# Redesigning a minibinder against PhoU

The target is the phosphate-specific transport system accessory protein PhoU, from Bacillota.

Target sequence: MVSLNQLDQLMMELEQMGGEVKKAVRRSIDALVEKNSEIALEIINQDDLIDNHLIVIEDLITRFIAAKNPQGKELRSSLSVFKLARDLERVADYGTNIAEITLELKNQEYIKPLIHIPQLASLALNMLDVALRAFLDGNADLAEAVCRKDEEADNICDSIYKELTTNLTAQEDPNWVKQIIRLNMVARYLERIADHATNIGEETILLYTGKRVKY

Starting binder: MTELEKELEEVLGPEKFKAFMEVYNEIVKKLEESDDDDDDEADNLAYSFRYLARAVADLLRERRAAQQ

In silico complex, binder last:
């Protein structure tokens, strides 16, 4: 029988949480693009499932401390898992916010097809996935590579903002203003998801190398 | 009204500016009614509003400069 130590259980729970968060965000963007209110509602209603992972991780850490009184690296690793779980919970909140915007825009055609928003979403989700893998594997070089992708995310965000500004000034009917502001918020949420992936990378570098960096 | 808001109204005209501010204020009201600690969401809203307003104002300045 293979026995998992309590730190391995924490890492497995974090990995499961990361998978669910990534899925929720990807579905929220697909629902936005497809104007799929049913999927958007599912995402909003299932946010509690993701929050349960944070509760489980807190319980596992509490039981780990009580049973083992961990010191040094083991304590720092368990605290890092909690920090990453908080980052993932924030990412899930942004996914829910995007799903809510889908519901708010469901009855209005998009001024133009969404191109850069899905592009930014793909980058942010890749950054998150690779950042989480880097943490689970203790790969500081991979974590640094993720952090350096923040500039590419910023460039795509800038393209989205320029497109929305052009539409805001070009359209005569004030009814388009709601869509434009809401899509601006989506871009901001995706930028924040990329920021959280960078935070995960920075925590990985700190835990594994002892160097505190900010990108 | 801030200088940036005055520039935004100039570029958009009064009807679009009114719609813009109504959506902004709607979001602010939802945040104020939340019992959640949403300092991060308030910052996201403020950032998004200022960025869009500034980008619109910059477009106006570029168009005026190009009329030479």
């Amino acid at each position: 029988m293979v026995s998992l130590n309590q730190l391995d259980q924490l890492m497995m729970e974090l990995e499961q949480m990361g998978g669910e968060v990534k899925k929720a965000v990807r579905r929220s963007i697909d629902a936005l693009v497809e104007k799929n209110s049913e999927i958007a509602l599912e995402i909003i209603n299932q946010d509690d499932l993701i929050d349960n992972h944070l509760i489980v991780i807190e319980d596992l850490i509490t039981r780990f401390i009580a049973a083992k009184n961990p010191q040094g690296k083991e304590l720092r690793s368990s605290l890092s898992v909690f920090k990453l779980a908080r980052d993932l919970e924030r990412v899930a909140d942004y996914g829910t916010n995007i799903a809510e915007i889908t519901l708010e825009l469901k009855n209005q055609e998009y001024i133009k097809p969404l191109i850069h928003i899905p592009q930014l979403a793909s980058l942010a989700l890749n950054m998150l996935d690779v950042a989480l893998r880097a943490f689970l594997d203790g790969n500081a070089d991979l974590a640094e590579a993720v952090c350096r992708k923040d500039e590419e995310a910023d460039n795509i965000c800038d393209s989205i903002y320029k497109e929305l500004t052009t539409n805001l000034t070009a359209q005569e009917d004030p009814n388009w203003v709601k869509q434009i502001i809401r899509l601006n918020m989506v871009a901001r949420y995706l930028e924040r998801i990329a920021d959280h992936a960078t935070n995960i990378g920075e925590e990985t570098i700190l835990l594994y190398t002892g160097k505190r960096v900010k990108y | 009204m801030t200088e940036l808001e005055k520039e935004l109204e100039e570029v958009l005209g009064p009807e679009k500016f009114k719609a813009f501010m109504e959506v902004y204020n709607e979001i602010v009201k939802k945040l104020e009614e939340s019992d959640d600690d949403d300092d991060d969401e308030a910052d996201n809203l403020a950032y998004s509003f200022r960025y869009l307003a500034r980008a619109v104002a910059d477009l106006l300045r570029e168009r005026r400069a190009a009329q030479q």

Every structure and binding outcome here is a computer prediction, not a measurement.

## 1. K16L/V56H

The binder's Lys16 hydrogen-bonded to the target backbone at Leu168, Thr169 and Gln171, while Val56 rested against the target's Thr165, Leu168 and Thr169. The predicted verdict on K16L/V56H was reduced binding relative to the starting design, the first reference. The mutant could not be placed reliably. Leucine cannot make lysine's side-chain hydrogen bonds, though the bulkier histidine may also have mattered.

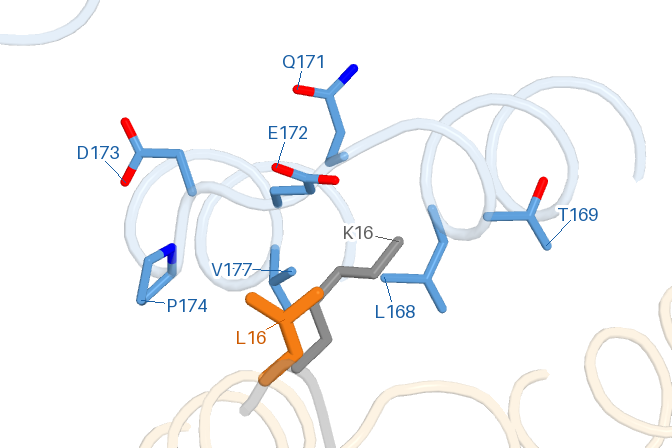
K16L near the target's Leu168, Thr169 and Gln171, with the old side chain gray, the new one orange and target residues blue. Dashes in these pictures mark polar contacts in a single prediction; the discussion ignores those that don't recur across predictions.

## 2. A19R/N44K

Ala19 touched the target's Pro174 and Val177, and Asn44 hydrogen-bonded to its Tyr94 and Arg188. Introduced into this binder, A19R/N44K was a major setback for predicted binding. No dependable pose emerged. Lysine may have been repelled by the target's Arg188 and Arg192, or arginine may have crowded a nonpolar spot.

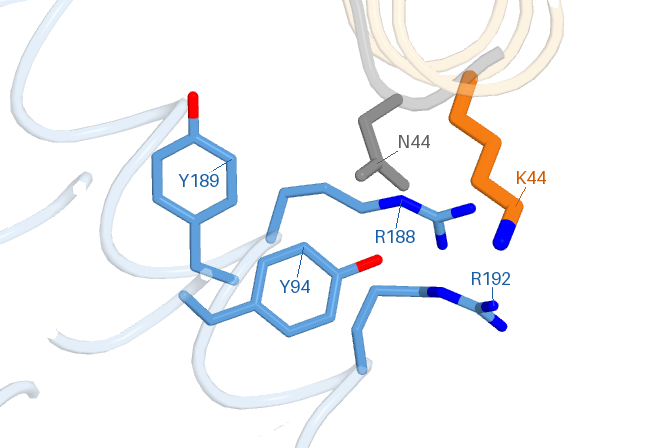
N44K laid onto the earlier pose, near the target's Tyr94, Arg188 and Arg192.

## 3. V23Q/Y47F

Val23 lay against the target's Lys178 and Ile181, and Tyr47 against its Tyr161 and Arg188. The V23Q/Y47F mutant was predicted to gain affinity and became the reference. Both new residues kept those contacts, and Gln23 added a hydrogen bond to the target's Arg182. That bond is a plausible contributor, although the changes were not tested separately.

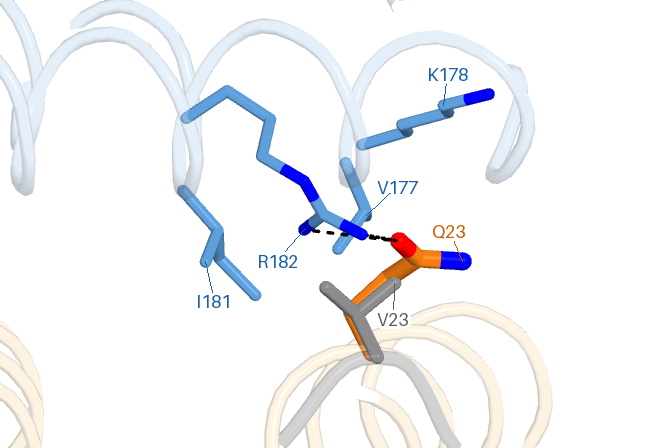
V23Q beside the target's Lys178, Ile181 and Arg182.

## 4. N44Y/F47I

Asn44 still hydrogen-bonded to the target's Tyr94 and Arg188, while Phe47 leaned on its Tyr161 and Arg188. The N44Y/F47I pair severely compromised computed affinity. Its placement was uncertain, but tyrosine may have been too large at 44, and isoleucine lacks the flat ring that can lie along an arginine.

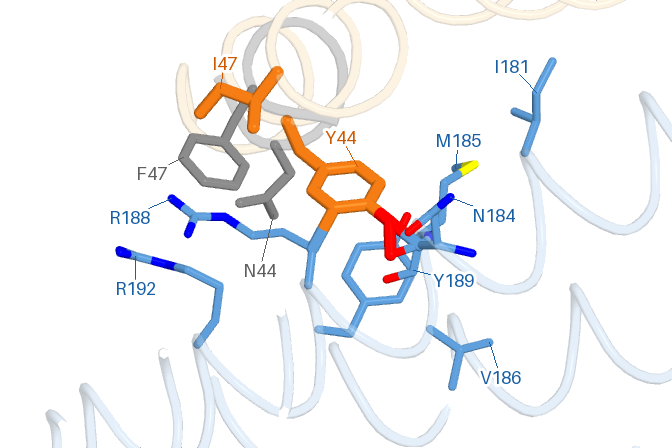
N44Y/F47I near the target's Met185, Arg188 and Tyr189.

## 5. K16Y/L45M

Lys16 retained its hydrogen bonds to the target's loop backbone, and Leu45 touched the target's Met185. Given K16Y/L45M, the binder was expected to bind far worse. There was no trustworthy pose, leaving it unclear whether losing the lysine or reshaping the nonpolar contact at 45 mattered more.

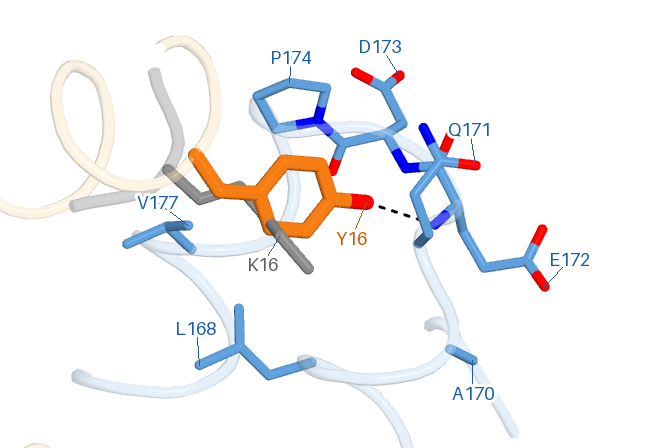
K16Y near the target's Leu168, Gln171 and Pro174.

## 6. K16Y/E41I

The same change at Lys16 was paired with one at Glu41, which hydrogen-bonded to the target's Tyr189. Judged against the reference, the mutant's modelled hold was looser. Tyr16 lay along the target loop and bonded to the Asp173 backbone, but the lysine's bonds were gone. Ile41 touched Tyr189 without a hydrogen bond, and the binder's Asn44 and Ser48 lost bonds too. The new contacts apparently did not cover these polar losses.

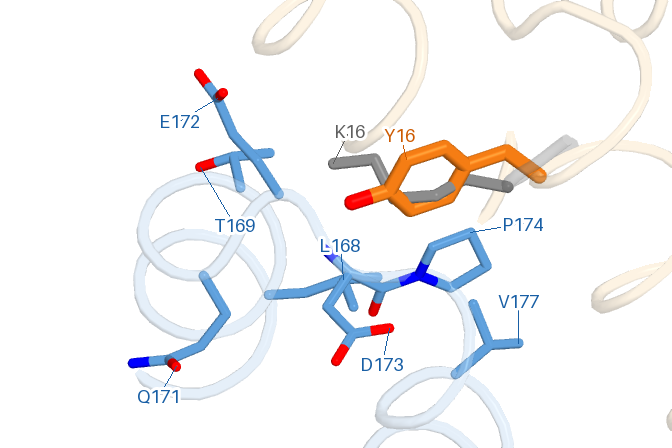
K16Y beside the target's Leu168, Asp173 and Pro174.

## 7. A19V/F47L

Ala19 touched the target's Val177, and Phe47 rested on its Tyr161 and Arg188. The computed verdict on A19V/F47L was weaker binding. Val19 kept its partner, but Leu47 made no lasting contact with the target. Together with mutant 4, this suggested that position 47 benefits from an aromatic ring.

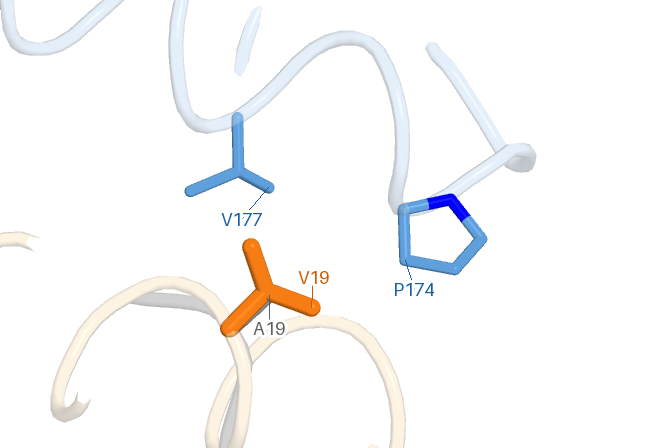
A19V beside the target's Pro174 and Val177.

## 8. Y51L/L59A

Tyr51 hydrogen-bonded to the target's Asp158 and touched its Tyr161, while Leu59 met its Thr165. In this binder, Y51L/L59A was a predicted improvement and was carried forward. Leu51 kept the Tyr161 contact, and Ala59 only grazed the target's Thr169. The binder shifted: Lys16 lost its backbone bonds, while Gln23 gained bonds to the target backbone at Pro174 and Val177. The smaller side chains may have allowed a better overall seating.

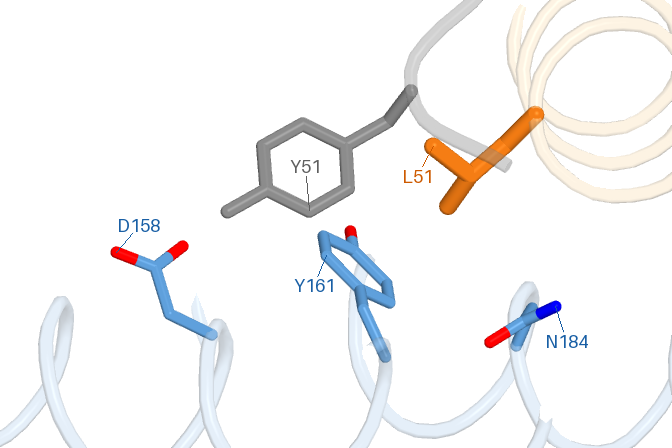
Y51L near the target's Asp158, Tyr161 and Asn184.

## 9. Y24E/L60M

Tyr24 contacted the target's Ile181, and Leu60 its Thr169. The Y24E/L60M mutant was predicted to lose much of the reference's affinity. Glu24 had no stable partner, Met60 only brushed Thr169, and the binder's Gln23 lost its bonds to the target backbone. A carboxylate was probably a poor replacement for a ring against nonpolar isoleucine.

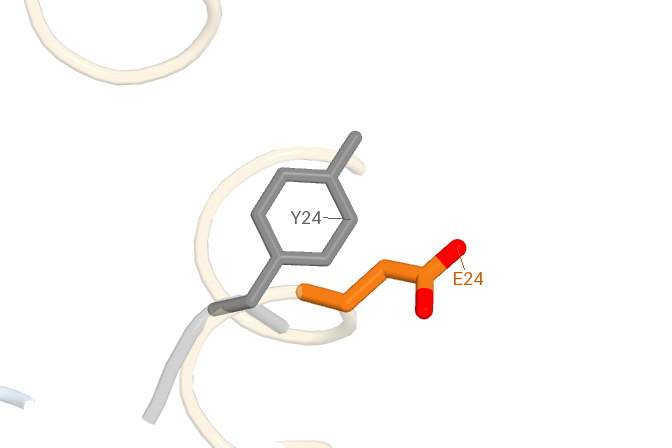
Y24E with the old binder laid onto the new pose, and no target residue close enough to draw.

## 10. K30G/A59I

Lys30 lay against the target's Glu104, and Ala59 skimmed its Thr169. The K30G/A59I pair compromised predicted affinity. Gly30 lost touch with the target, while Ile59 made only glancing contact with Thr165 and Thr169. Glycine removed a positive charge near a glutamate and tends to destabilize helices, so either effect could have contributed.

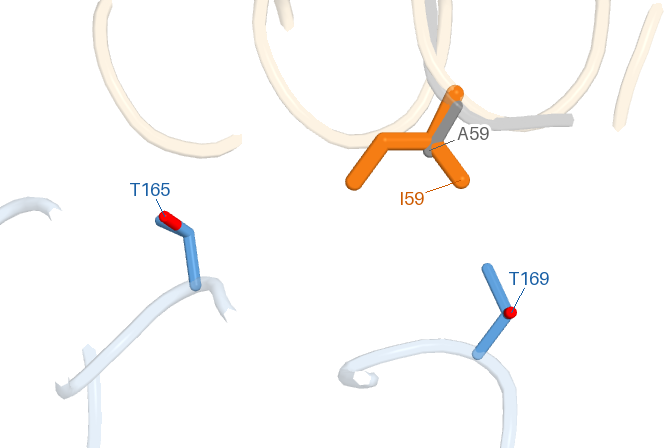
A59I near the target's Thr165 and Thr169.

## 11. F20M/F49W

Phe20 sat against the target's Trp176 and Val177, and Phe49 against its Ile181. With F20M/F49W, the binder was expected to bind better, making this the new reference. Both positions kept their partners, and the binder's Ser48 gained a hydrogen bond to the target's Met185 backbone, though other contacts were lost. Flexible methionine and broader tryptophan may have fitted this nonpolar patch more closely, but the contacts did not settle it.

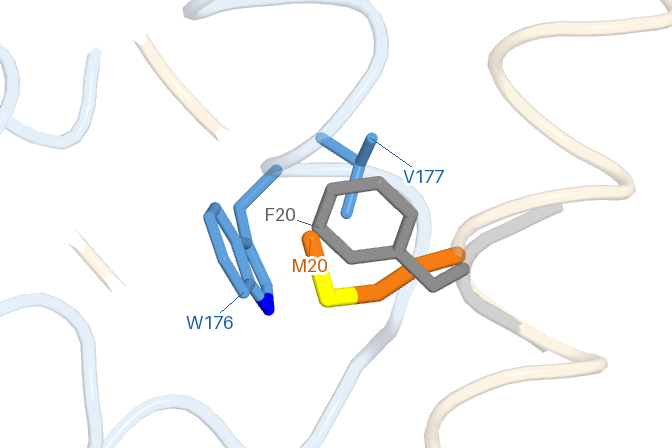
F20M beside the target's Trp176 and Val177.

## 12. N44W/A55S

Asn44 now hydrogen-bonded to the target's Met185 backbone and nestled against its Arg188 and Tyr189, while Ala55 touched its Thr165. Against the reference, the N44W/A55S mutant's predicted hold was much looser. Ser55 gained a bond to the Thr165 backbone. Trp44 reached the target's Tyr161 but lost the Met185 bond, and the binder's Asp40 and Glu41 changed partners. The large ring probably disturbed this polar cluster.

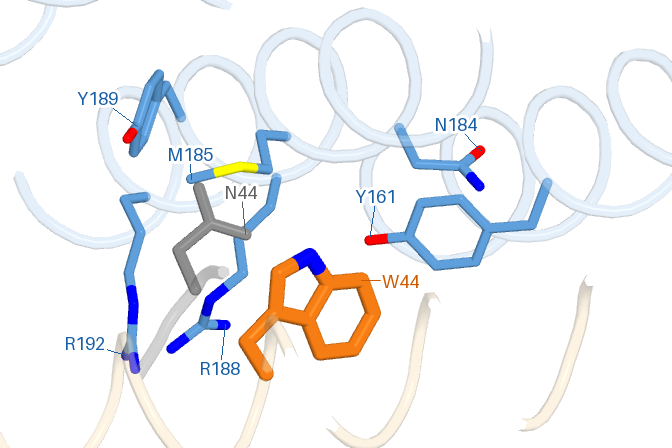
N44W among the target's Tyr161, Met185, Arg188 and Tyr189.

## 13. N44F/L45D

Asn44 and Leu45 both contacted the target's Met185, the asparagine through a hydrogen bond to its backbone. The predicted verdict on N44F/L45D was sharply reduced binding. No reliable pose was found. Phenylalanine cannot supply that bond, and aspartate would put a charge against a nonpolar side chain.

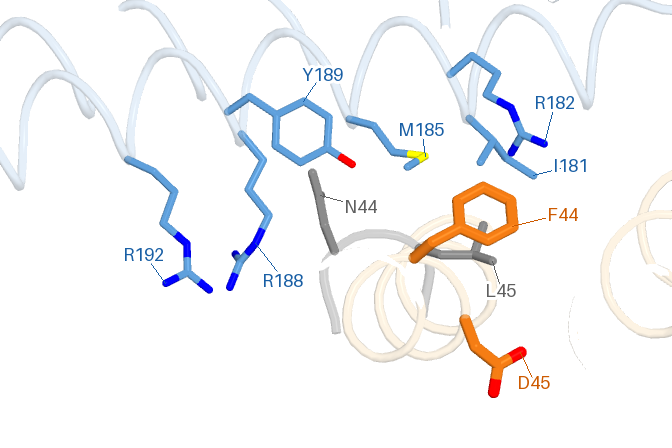
N44F/L45D near the target's Met185, Arg188 and Tyr189.

## 14. E41M/A55R

Glu41 touched the target's Asn97 and sat near the like-charged Glu100, while Ala55 faced its Thr165. Introducing E41M/A55R was a large setback for computed binding. The mutant's position was uncertain. Any relief of repulsion at 41 may have been outweighed by squeezing arginine into alanine's space.

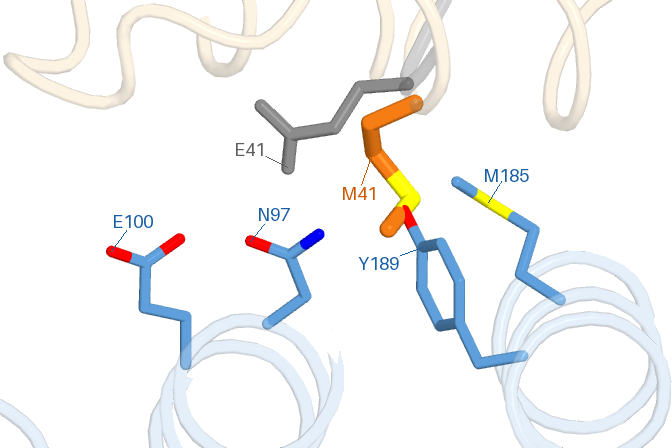
E41M laid onto the earlier pose, near the target's Asn97, Glu100 and Tyr189.

## 15. M20W/I27Y

Met20 rested on the target's Trp176 and Val177, and Ile27 on its Lys178, Ile181 and Arg182. The M20W/I27Y mutant was predicted to lose affinity heavily. It could not be positioned with confidence, perhaps because one or both large rings overfilled the space between binder and target.

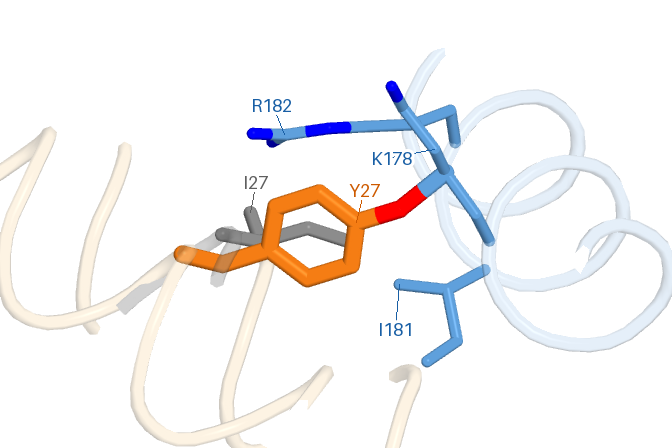
I27Y near the target's Lys178, Ile181 and Arg182.

## 16. Q23Y/L60T

Gln23 touched the target's Pro174 and Val177 and hydrogen-bonded to its Asn175, while Leu60 met its Thr169. The Q23Y/L60T pair greatly compromised modelled affinity. Tyr23 preserved the glutamine's contacts, but Thr60 made none consistently, and the binder's Ser48 lost its bond to the target's Met185. As in mutant 9, replacing Leu60 may have loosened this end of the interface.

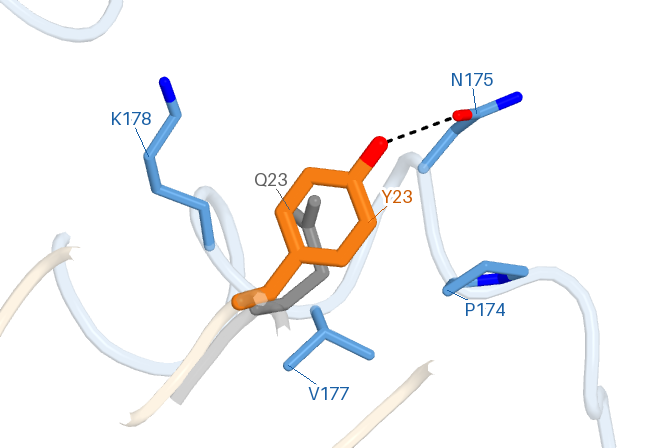
Q23Y beside the target's Pro174, Asn175 and Val177.

## 17. I27L/D40E

Ile27 lay against the target's Lys178, Ile181 and Arg182, while Asp40 hydrogen-bonded to its Tyr94 and formed a salt bridge with its Arg192. Given I27L/D40E, the binder was expected to bind better, and both changes were kept. Leu27 retained the same partners. Glu40 kept the aspartate's interactions and added a salt bridge to the target's Arg90, plausibly through its longer reach. The binder's Glu26 also regained a salt bridge with the target's Lys178.

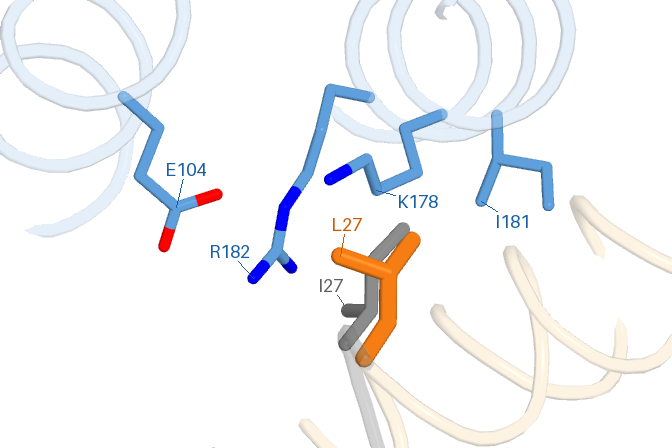
I27L near the target's Lys178, Ile181 and Arg182.

## The final design

Mutant 17 was the best overall, carrying F20M/V23Q/I27L/D40E/Y47F/F49W/Y51L/L59A. It was predicted to bind far better than the starting design, with a confidently modelled interface.

Final binder: MTELEKELEEVLGPEKFKAMMEQYNELVKKLEESDDDDDEEADNLAFSWRLLARAVADALRERRAAQQ

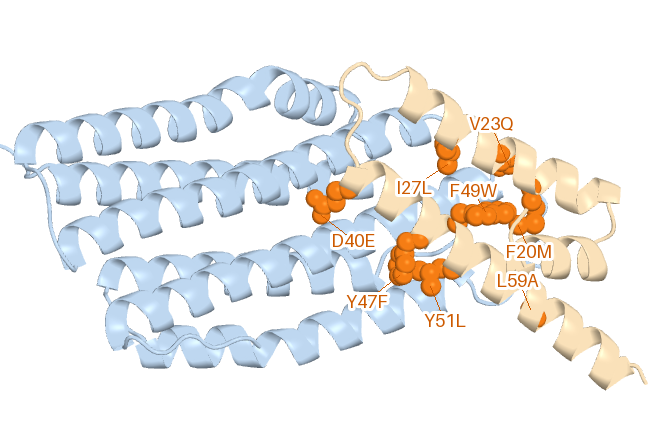
The final complex, with the target pale blue, the binder pale orange and side chains that differ from the start as orange spheres.

## What PhoU wants from a binder

Because the changes came in pairs, preferences at single positions remain inferences. The predictions favored nonpolar cover for the target's Trp176, Val177, Ile181 and Met185, supplied by the binder's Met20, Tyr24, Leu27, Leu45, Trp49 and Leu52. Along the target's Tyr161, Thr165 and Thr169, they favored an aromatic ring at binder position 47, leucine at 51 and 60, and alanine at 55 and 59.

The favored polar residues matched specific partners. The binder's Gln23, Asn44 and Ser48 hydrogen-bonded to the target backbone. Its acidic Glu40, Asp43 and Glu26 paired with the target's Arg90 and Arg192, Arg188, and Lys178 respectively, while its Lys30 met the target's Glu104.

The predictions argued most consistently against replacing Asn44, since every mutant with lysine or an aromatic ring there fared far worse. They also disfavored tryptophan at 20, tyrosine at 27, arginine at 19 or 55, acids at 24 or 45, and aliphatic replacements for the ring at 47.